# Reshaping a minibinder against RsmD

The target was 16S rRNA (guanine(966)-N(2))-methyltransferase RsmD from an unclassified Planctomycetota bacterium, possibly just one domain of it.

Target sequence: MRIIGGLAKGRQLFCPTGLEVRPAQDKIREAVFNILADVVEGSIVLDLFAGTGALGIEALSRGARQCVFVERDARAVQALRKNLELTGFATRGTILKRDAFKCLPELQKKGMRFGLVFIDPPYALWERPEEGQGIFDLVSALGSGGESLLENDAIAVVRYRTHKVELPESLGSLCLFDKRSYGDTTLAFFRL

Starting binder: DDDDEMMPAADPNFDPAGASSPEFLREYLAFLERELREDPDMSPEQRRHIERMIRRLRRQLAQ

Co-folded model of the target and the binder:
Amino acid sequence: MRIIGGLAKGRQLFCPTGLEVRPAQDKIREAVFNILADVVEGSIVLDLFAGTGALGIEALSRGARQCVFVERDARAVQALRKNLELTGFATRGTILKRDAFKCLPELQKKGMRFGLVFIDPPYALWERPEEGQGIFDLVSALGSGGESLLENDAIAVVRYRTHKVELPESLGSLCLFDKRSYGDTTLAFFRL
Amino acid sequence: DDDDEMMPAADPNFDPAGASSPEFLREYLAFLERELREDPDMSPEQRRHIERMIRRLRRQLAQ
């Protein structure tokens, strides 16, 4: 997995043996960040299923100001920390080792607001109905009224398998405004 | 006790995943050594950065 653009362009990221991550292909990441170009610079980013950091680090490389990385797996967190050090973004990255489904209250309590949120859960979480609904509930919670984690013009990006998920046109206050499919992968873009 | 602190990745004394195993560190060391050998576009600054990381890892593994 290489960083595609920005300050760390070309840097290979470390993924330990036996850690199963499913990073978006180079062409998909390029397309996503072309769509996000006006939002990424100077943004505070939330990467809710960070893995080894591919999406959040790409955002930092392209000019994001800070990124909070949420990841529950200890080996993934170890690799993520090494990748932030390797790419030179350790001072702009904050790691929260936590279940993504349980992290929002802590972020709300700290008064955090994000301009860009990635929701890229493991494929298996979409396959179980209660976990798929949990992902919808998680996205809905981002924009909760007086406790919103979103800047006014924030974008939330959800990645899922094409034809395996039926995504609503709205999730709470967030409304779908763009959807792009690349083979068996679909990206849905939401804003307030 | 699982204290759900948010910590900067740069903090050398904070390890949110616990101590890395020697096996993990050896795998990472091998990865860094490969990058030095095989990245044709590595800047002198990136090379020095990776070389410092390798020296630190070798000291950790020598314990």

Every structure here was predicted, and every effect on binding was judged from a model's rating of the interface, not from an experiment.

## Round 1

We began with three binder swaps: D4->E, S20->R and E35->K. D4 had formed a salt bridge with target R98, S20 had grazed target Q78, and E35 had paired with target R11.

Computed binding fell sharply. The binder docked differently, with K35 beside target E41, L7 and R62. Putting a positive charge opposite an arginine may have spoiled the original fit. The starting design remained the incumbent, our best so far.

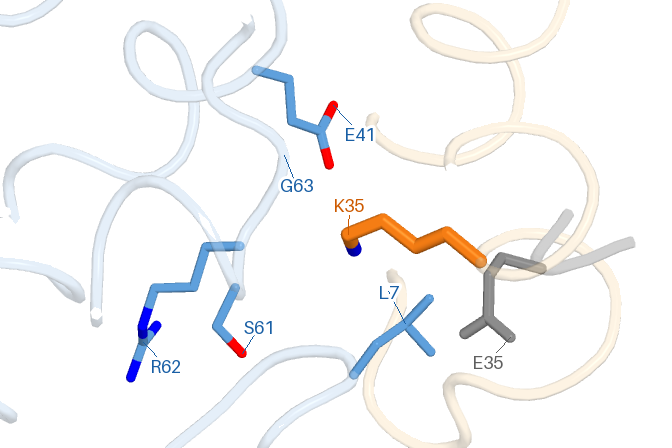
E35->K near target L7, E41 and R62, with the old binder overlaid on the new pose, the old side chain gray, the new orange and the target blue. In every panel, a dashed line is a polar contact in that particular model; only those that persist from model to model count as bonds in the text.

## Round 2

Next came E5->N, A17->G, Y28->F and F31->H. On the target, E5 had brushed I95, L96 and E106, and A17 had rested on A74 and Q78. Y28 had lain against target F14 and K82, and F31 against target Q12, L13, F14 and L86.

This design was superior by the score and became the incumbent. H31 hydrogen-bonded to the target's Q12 backbone, F28 kept the packing without tyrosine's hydrogen bond, and G17 had no lasting contact. N5 removed a negative charge near target E106. That relief or the new bond could have helped, but neither was tested alone.

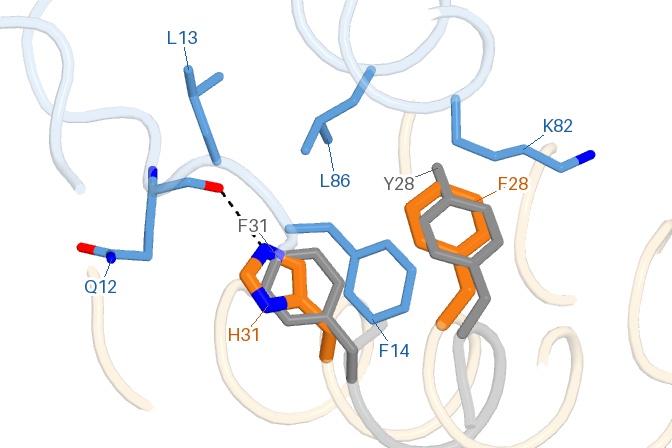
F31->H and Y28->F with target Q12, L13, F14, K82 and L86.

## Round 3

What about A10->S, S20->P, H31->F and H49->N? A10 had sat on target A90 and T91, and S20 near target Q78. H31 and H49 had bonded to the target backbone at Q12 and E85, respectively.

Computed binding hardly moved, and the incumbent stayed. S10 and N49 preserved the old contacts, while P20 leaned on target Q78. F31 traded the hydrogen bond for packing on target L13 and L86, so either ring seemed acceptable there.

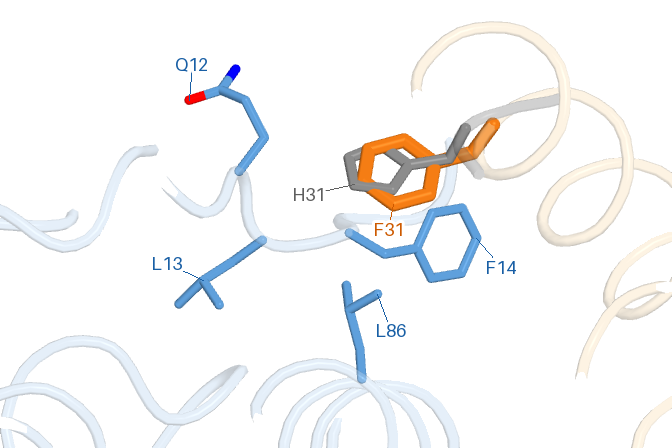
H31->F with target Q12, L13, F14 and L86.

## Round 4

Here the swaps were P16->L, F24->N and E35->S. The binder's P16 had just reached target R81. F24 had nestled among target F14, P16, Q78, A79 and K82, and E35 had engaged target R11 and Q12.

The result was far less likely to bind, by the model. The pose shifted, L16 met target E85, and N24 and S35 scarcely reached the target. Both small polar side chains probably left too much surface uncovered.

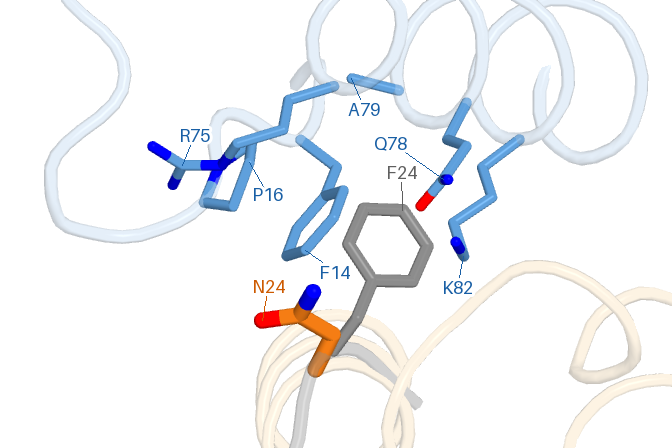
F24->N with target F14, P16, Q78, A79 and K82.

## Round 5

Then we had A19->N, H31->Y and E35->D. A19's backbone had bonded to target Q78, while H31 and E35 had both bonded to the target's Q12 backbone.

By the score, this was much inferior. Y31 kept its bond and added packing, but N19 lost its bond, and D35 held only target R11. Perhaps aspartate was too short to serve target R11 and Q12 together.

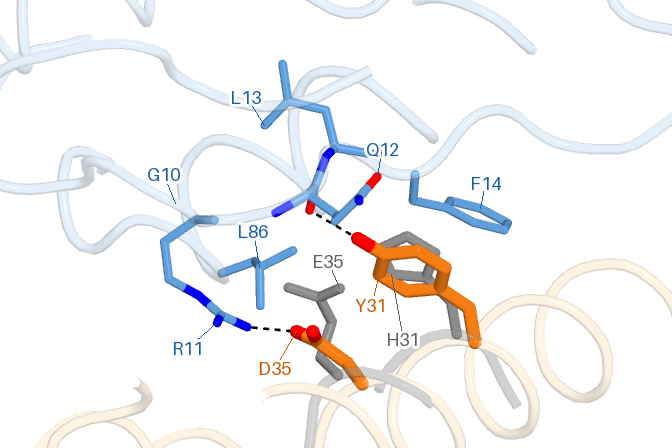
H31->Y and E35->D with target R11, Q12, L13, F14 and L86.

## Round 6

Consider A10->D, P16->I and M53->L. A10 had shared a backbone hydrogen bond with target A90, binder P16 had skimmed target R81, and M53 had covered target E85 and L86.

The score was essentially level, so the incumbent stood. D10 let go and L53 made only light contact, while I16 found target V77. New hydrophobic packing may have offset the losses.

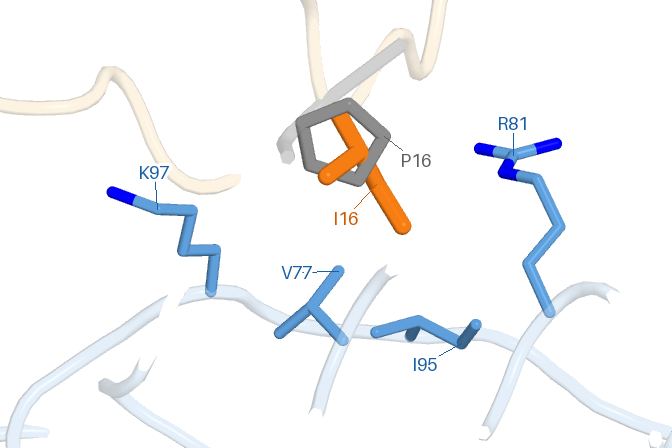
P16->I with target V77, R81, I95 and K97.

## Round 7

This round combined M6->E, S20->Y and F24->M. M6 had lain across a largely hydrophobic target patch including V68, L96 and M112. S20 had been close to target Q78, and F24 beside target F14.

The design was about as likely to bind, by the model, and was not kept. In a shifted pose, E6 lost the whole patch. However, Y20 packed on target Q78 and K82 and bonded to target R81, possibly compensating. M24, still bulky and nonpolar, retained much of the ring's packing.

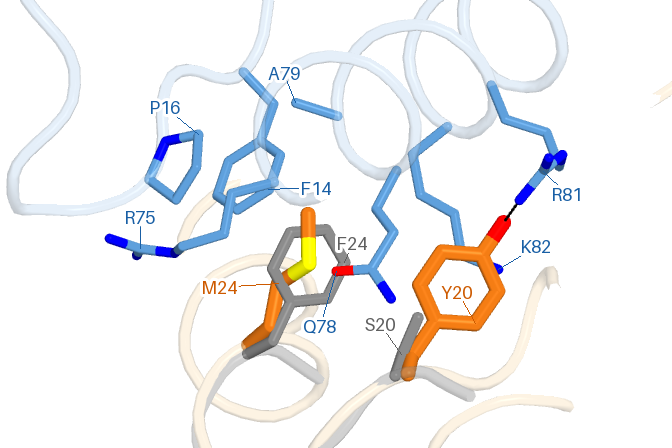
F24->M and S20->Y with target F14, Q78, A79, R81 and K82.

## Round 8

We turned to D2->M, L25->F and F28->D. D2 had lacked a regular partner, L25 had grazed target K82, and F28 had pressed against target F14 and K82.

Computed binding dropped steeply, and the model could not place the binder reliably. My suspect was D28, a short, charged side chain where an aromatic ring had covered nonpolar surface.

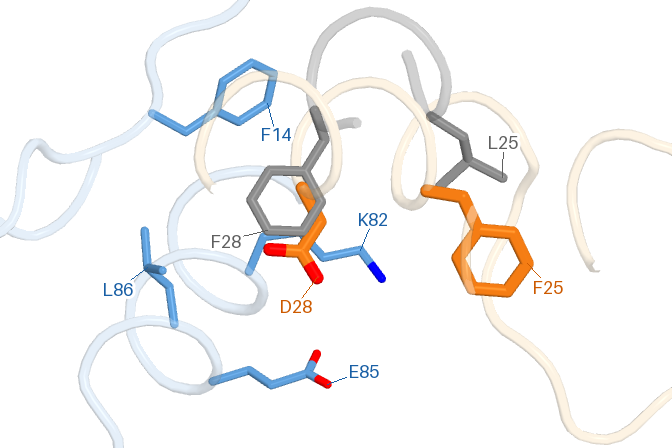
F28->D and L25->F overlaid on the earlier pose, with target F14, K82, E85 and L86.

## Round 9

Now take D1->A, E27->I and D39->Y. D1 and D39 had made salt bridges with target K109 and R11, respectively. E27 had lain on target F14 and hydrogen-bonded to both the side chain and backbone of target T17.

These left the design far inferior by the score. Both bridges vanished, although Y39 packed on target R2, G10 and R11. I27 kept only target F14. Isoleucine's side chain cannot hydrogen-bond, so losing target T17 was a plausible cost.

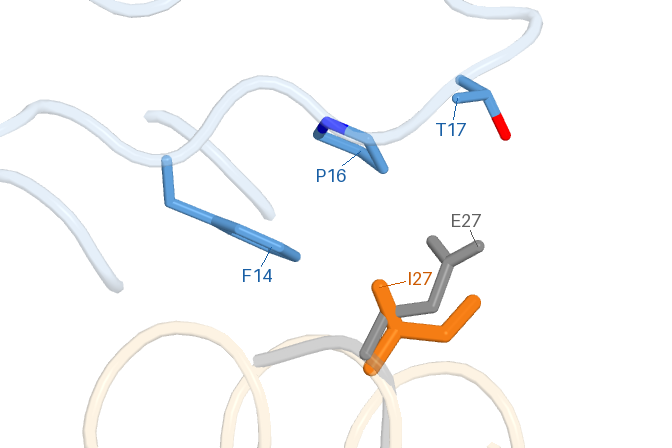
E27->I with target F14, P16 and T17.

## Round 10

The swaps were N5->M, M7->T, I50->D and M53->H. N5 had skirted target I95 through R98, and M7 had paired its backbone with target I95. I50 had packed on target R11 and L86, and M53 on target E85 and L86.

Down went computed binding, by a wide margin. Positions 5 and 7 behaved much as before. D50 gained a salt bridge with target R11, but both it and H53 left target L86. The bridge apparently could not repay the lost hydrophobic cover.

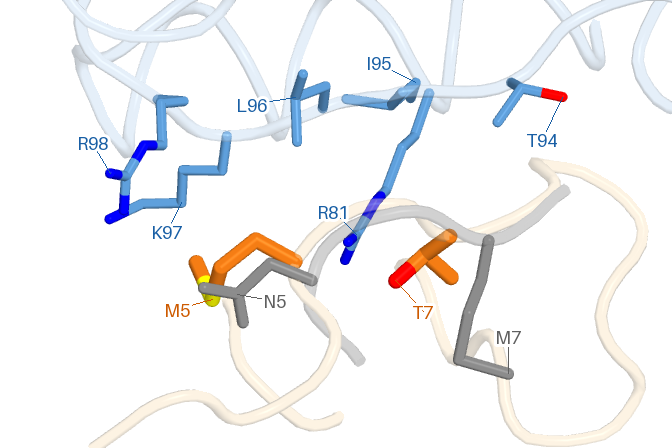
N5->M and M7->T with target T94, I95, L96, K97 and R98.

## Round 11

Next were E27->Y, Q46->E and R56->P. E27 had held target T17, Q46 had brushed target L7 and R11, and R56 had formed a salt bridge with target E85.

By the model, binding became much less likely. E46 paired with target R11, but Y27 lost target T17 and P56 had no partner. Proline may also have disrupted the binder's second helix.

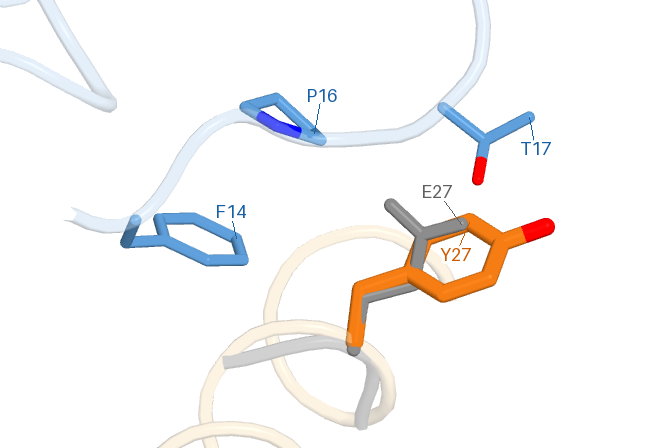
E27->Y with target F14, P16 and T17.

## Round 12

Then came A10->M, E27->R and Q46->D. A10 had fitted against target A90 and T91, E27 against target F14 and T17, and Q46 loosely beside target R11.

The variant was greatly inferior by the score, with no dependable docking to inspect. Arginine could not accept hydrogen bonds as glutamate had, which offered one possible explanation.

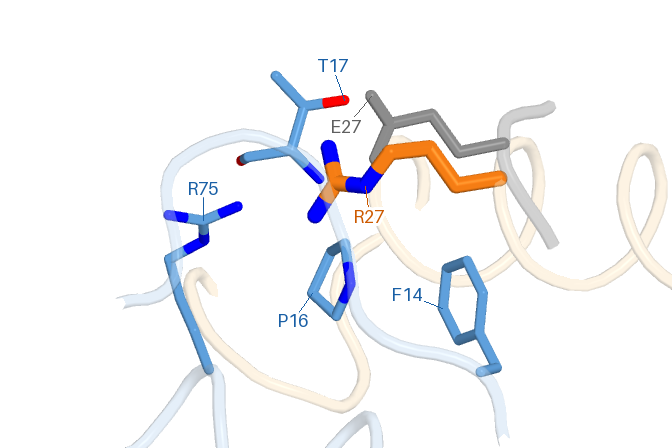
E27->R overlaid on the earlier pose, with target F14, P16, T17 and R75.

## Round 13

Here we had A9->Q, A10->D, S20->N and F24->Y. The alanines had tucked against target A90, with A9 also making backbone bonds to target R81 and G93. S20 had grazed target Q78, and F24 had filled its site beside target F14.

Computed binding went down, though less drastically. The pose shifted, both alanine sites largely disengaged, and Y24 lost target Q78 and A79. Since D10 had been tolerated in round 6, crowding by Q9 or Y24's added hydroxyl seemed likelier causes.

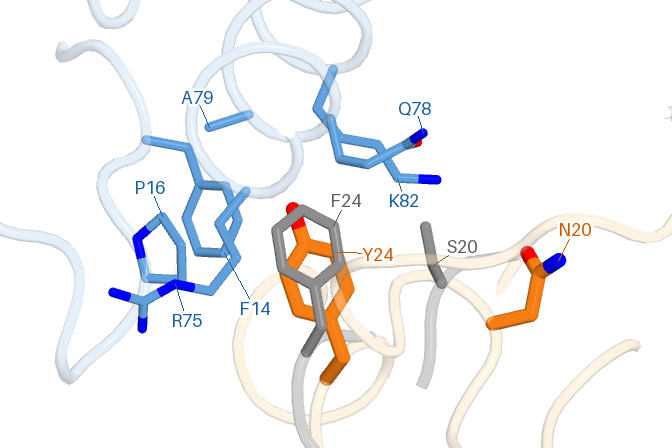
F24->Y and S20->N with target F14, P16, Q78, A79 and K82.

## Round 14

Consider D15->H, G17->R, D39->T and M53->R. D15 had just reached target R81, and G17 had no settled contact. D39 had paired with target R11, while M53 had rested on target E85 and L86.

This binder was far less likely to bind, by the model, and its placement was uncertain. Removing acids and adding arginines may have been a poor match for a surface rich in basic residues.

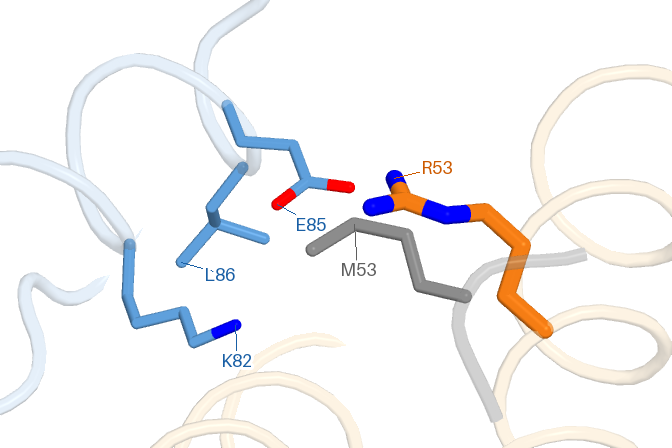
M53->R overlaid on the earlier pose, with target K82, E85 and L86.

## Round 15

This time it was F24->K, E27->I and R56->H. F24 and E27 had shared target F14, with E27 also bonding to target T17. R56 had paired with target E85.

Computed binding plunged, and no trustworthy pose emerged. Disturbing two neighbors on target F14 could have been enough, particularly with lysine introduced near target K82.

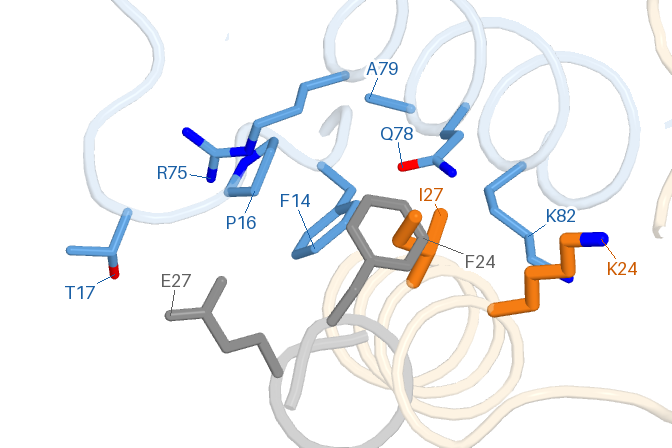
F24->K and E27->I overlaid on the earlier pose, with target F14, P16, T17, Q78 and K82.

## Round 16

We moved to P8->K, P16->L and Q46->F. All three old residues had made only glancing contact with the target: P8 at G93 and T94, P16 at R81, and Q46 at L7 and R11.

The model rated this design more likely to bind, and it became the incumbent. K8 stayed peripheral, but L16 packed on target I95 and K97, and F46 on target R11 and L86. Added nonpolar contact probably outweighed the loss of the binder's E35 and D39 salt bridges to target R11. L16 had also appeared in round 4, with different companions and a different contact.

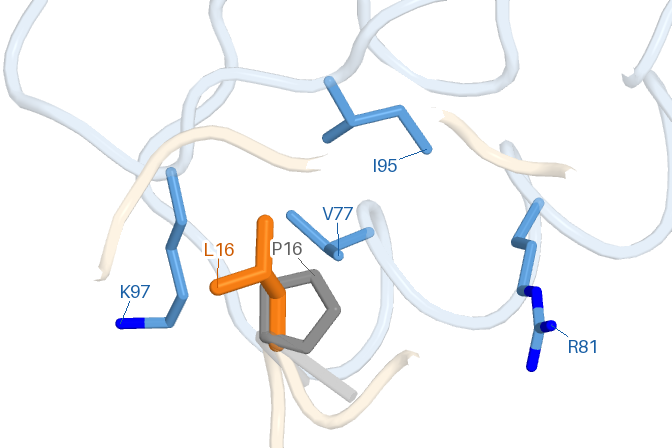
P16->L with target V77, R81, I95 and K97.

## Round 17

The swaps here were D2->N, G18->E, E35->D and F46->M. In the new incumbent, D2 had paired with target R98, and G18's backbone with target Q78. E35 had bridged to target R2, and F46 had covered target R11 and L86.

By the score, the variant was markedly inferior. N2 and E18 disengaged, D35 switched to target R11, and M46 lost target L86. Binder G17 and A19 also released target Q78, suggesting that the loop had relied on glycine's flexibility at position 18.

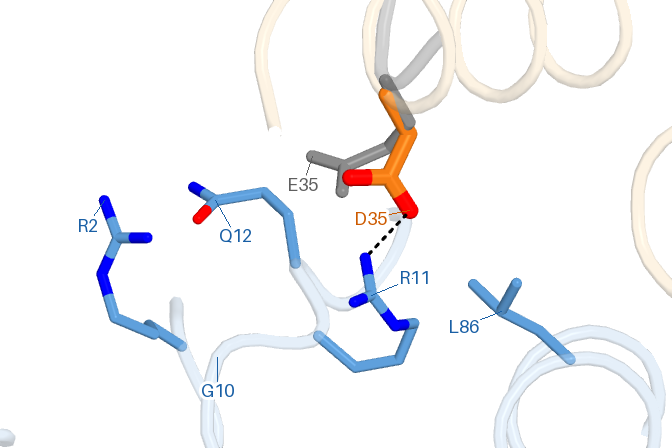
E35->D with target R2, R11, Q12 and L86.

## What this target wanted

The overall best came from round 16. It carried E5->N, P8->K, P16->L, A17->G, Y28->F, F31->H and Q46->F, and was far superior to the start by the score, with a confidently predicted interface.

Final binder: DDDDNMMKAADPNFDLGGASSPEFLREFLAHLERELREDPDMSPEFRRHIERMIRRLRRQLAQ

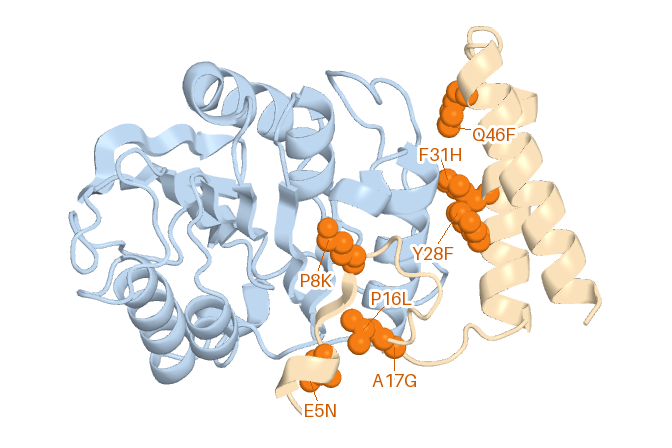
The final complex, with the target pale blue, the binder pale orange and side chains changed from the start as orange spheres.

So what did the predictions favor? Swaps always came in groups, so these lessons remained inferences.

Around target F14, they favored bulky nonpolar side chains at binder positions 24 and 28, preferably phenylalanine, with histidine or phenylalanine at 31. They favored glutamate at 27, bonding to target T17, and at 35, reaching target Q12 and a nearby arginine. Every design that replaced either glutamate lost heavily. Over target L86, they favored hydrophobic cover from binder F46 and M53.

Along the target's G93 to K97 strand, they favored backbone pairing through binder positions 5, 7 and 9, a small residue at 9, and nonpolar packing from binder F14 and L16. Binder M6 and A10 added contacts but appeared replaceable. The binder's G17, G18 and A19 offered their backbone to target Q78.

The predictions argued against charged or small polar residues at binder positions 24 and 28, positive charge at 27 or 35, proline in the second helix, and giving up hydrophobic packing just to gain a salt bridge.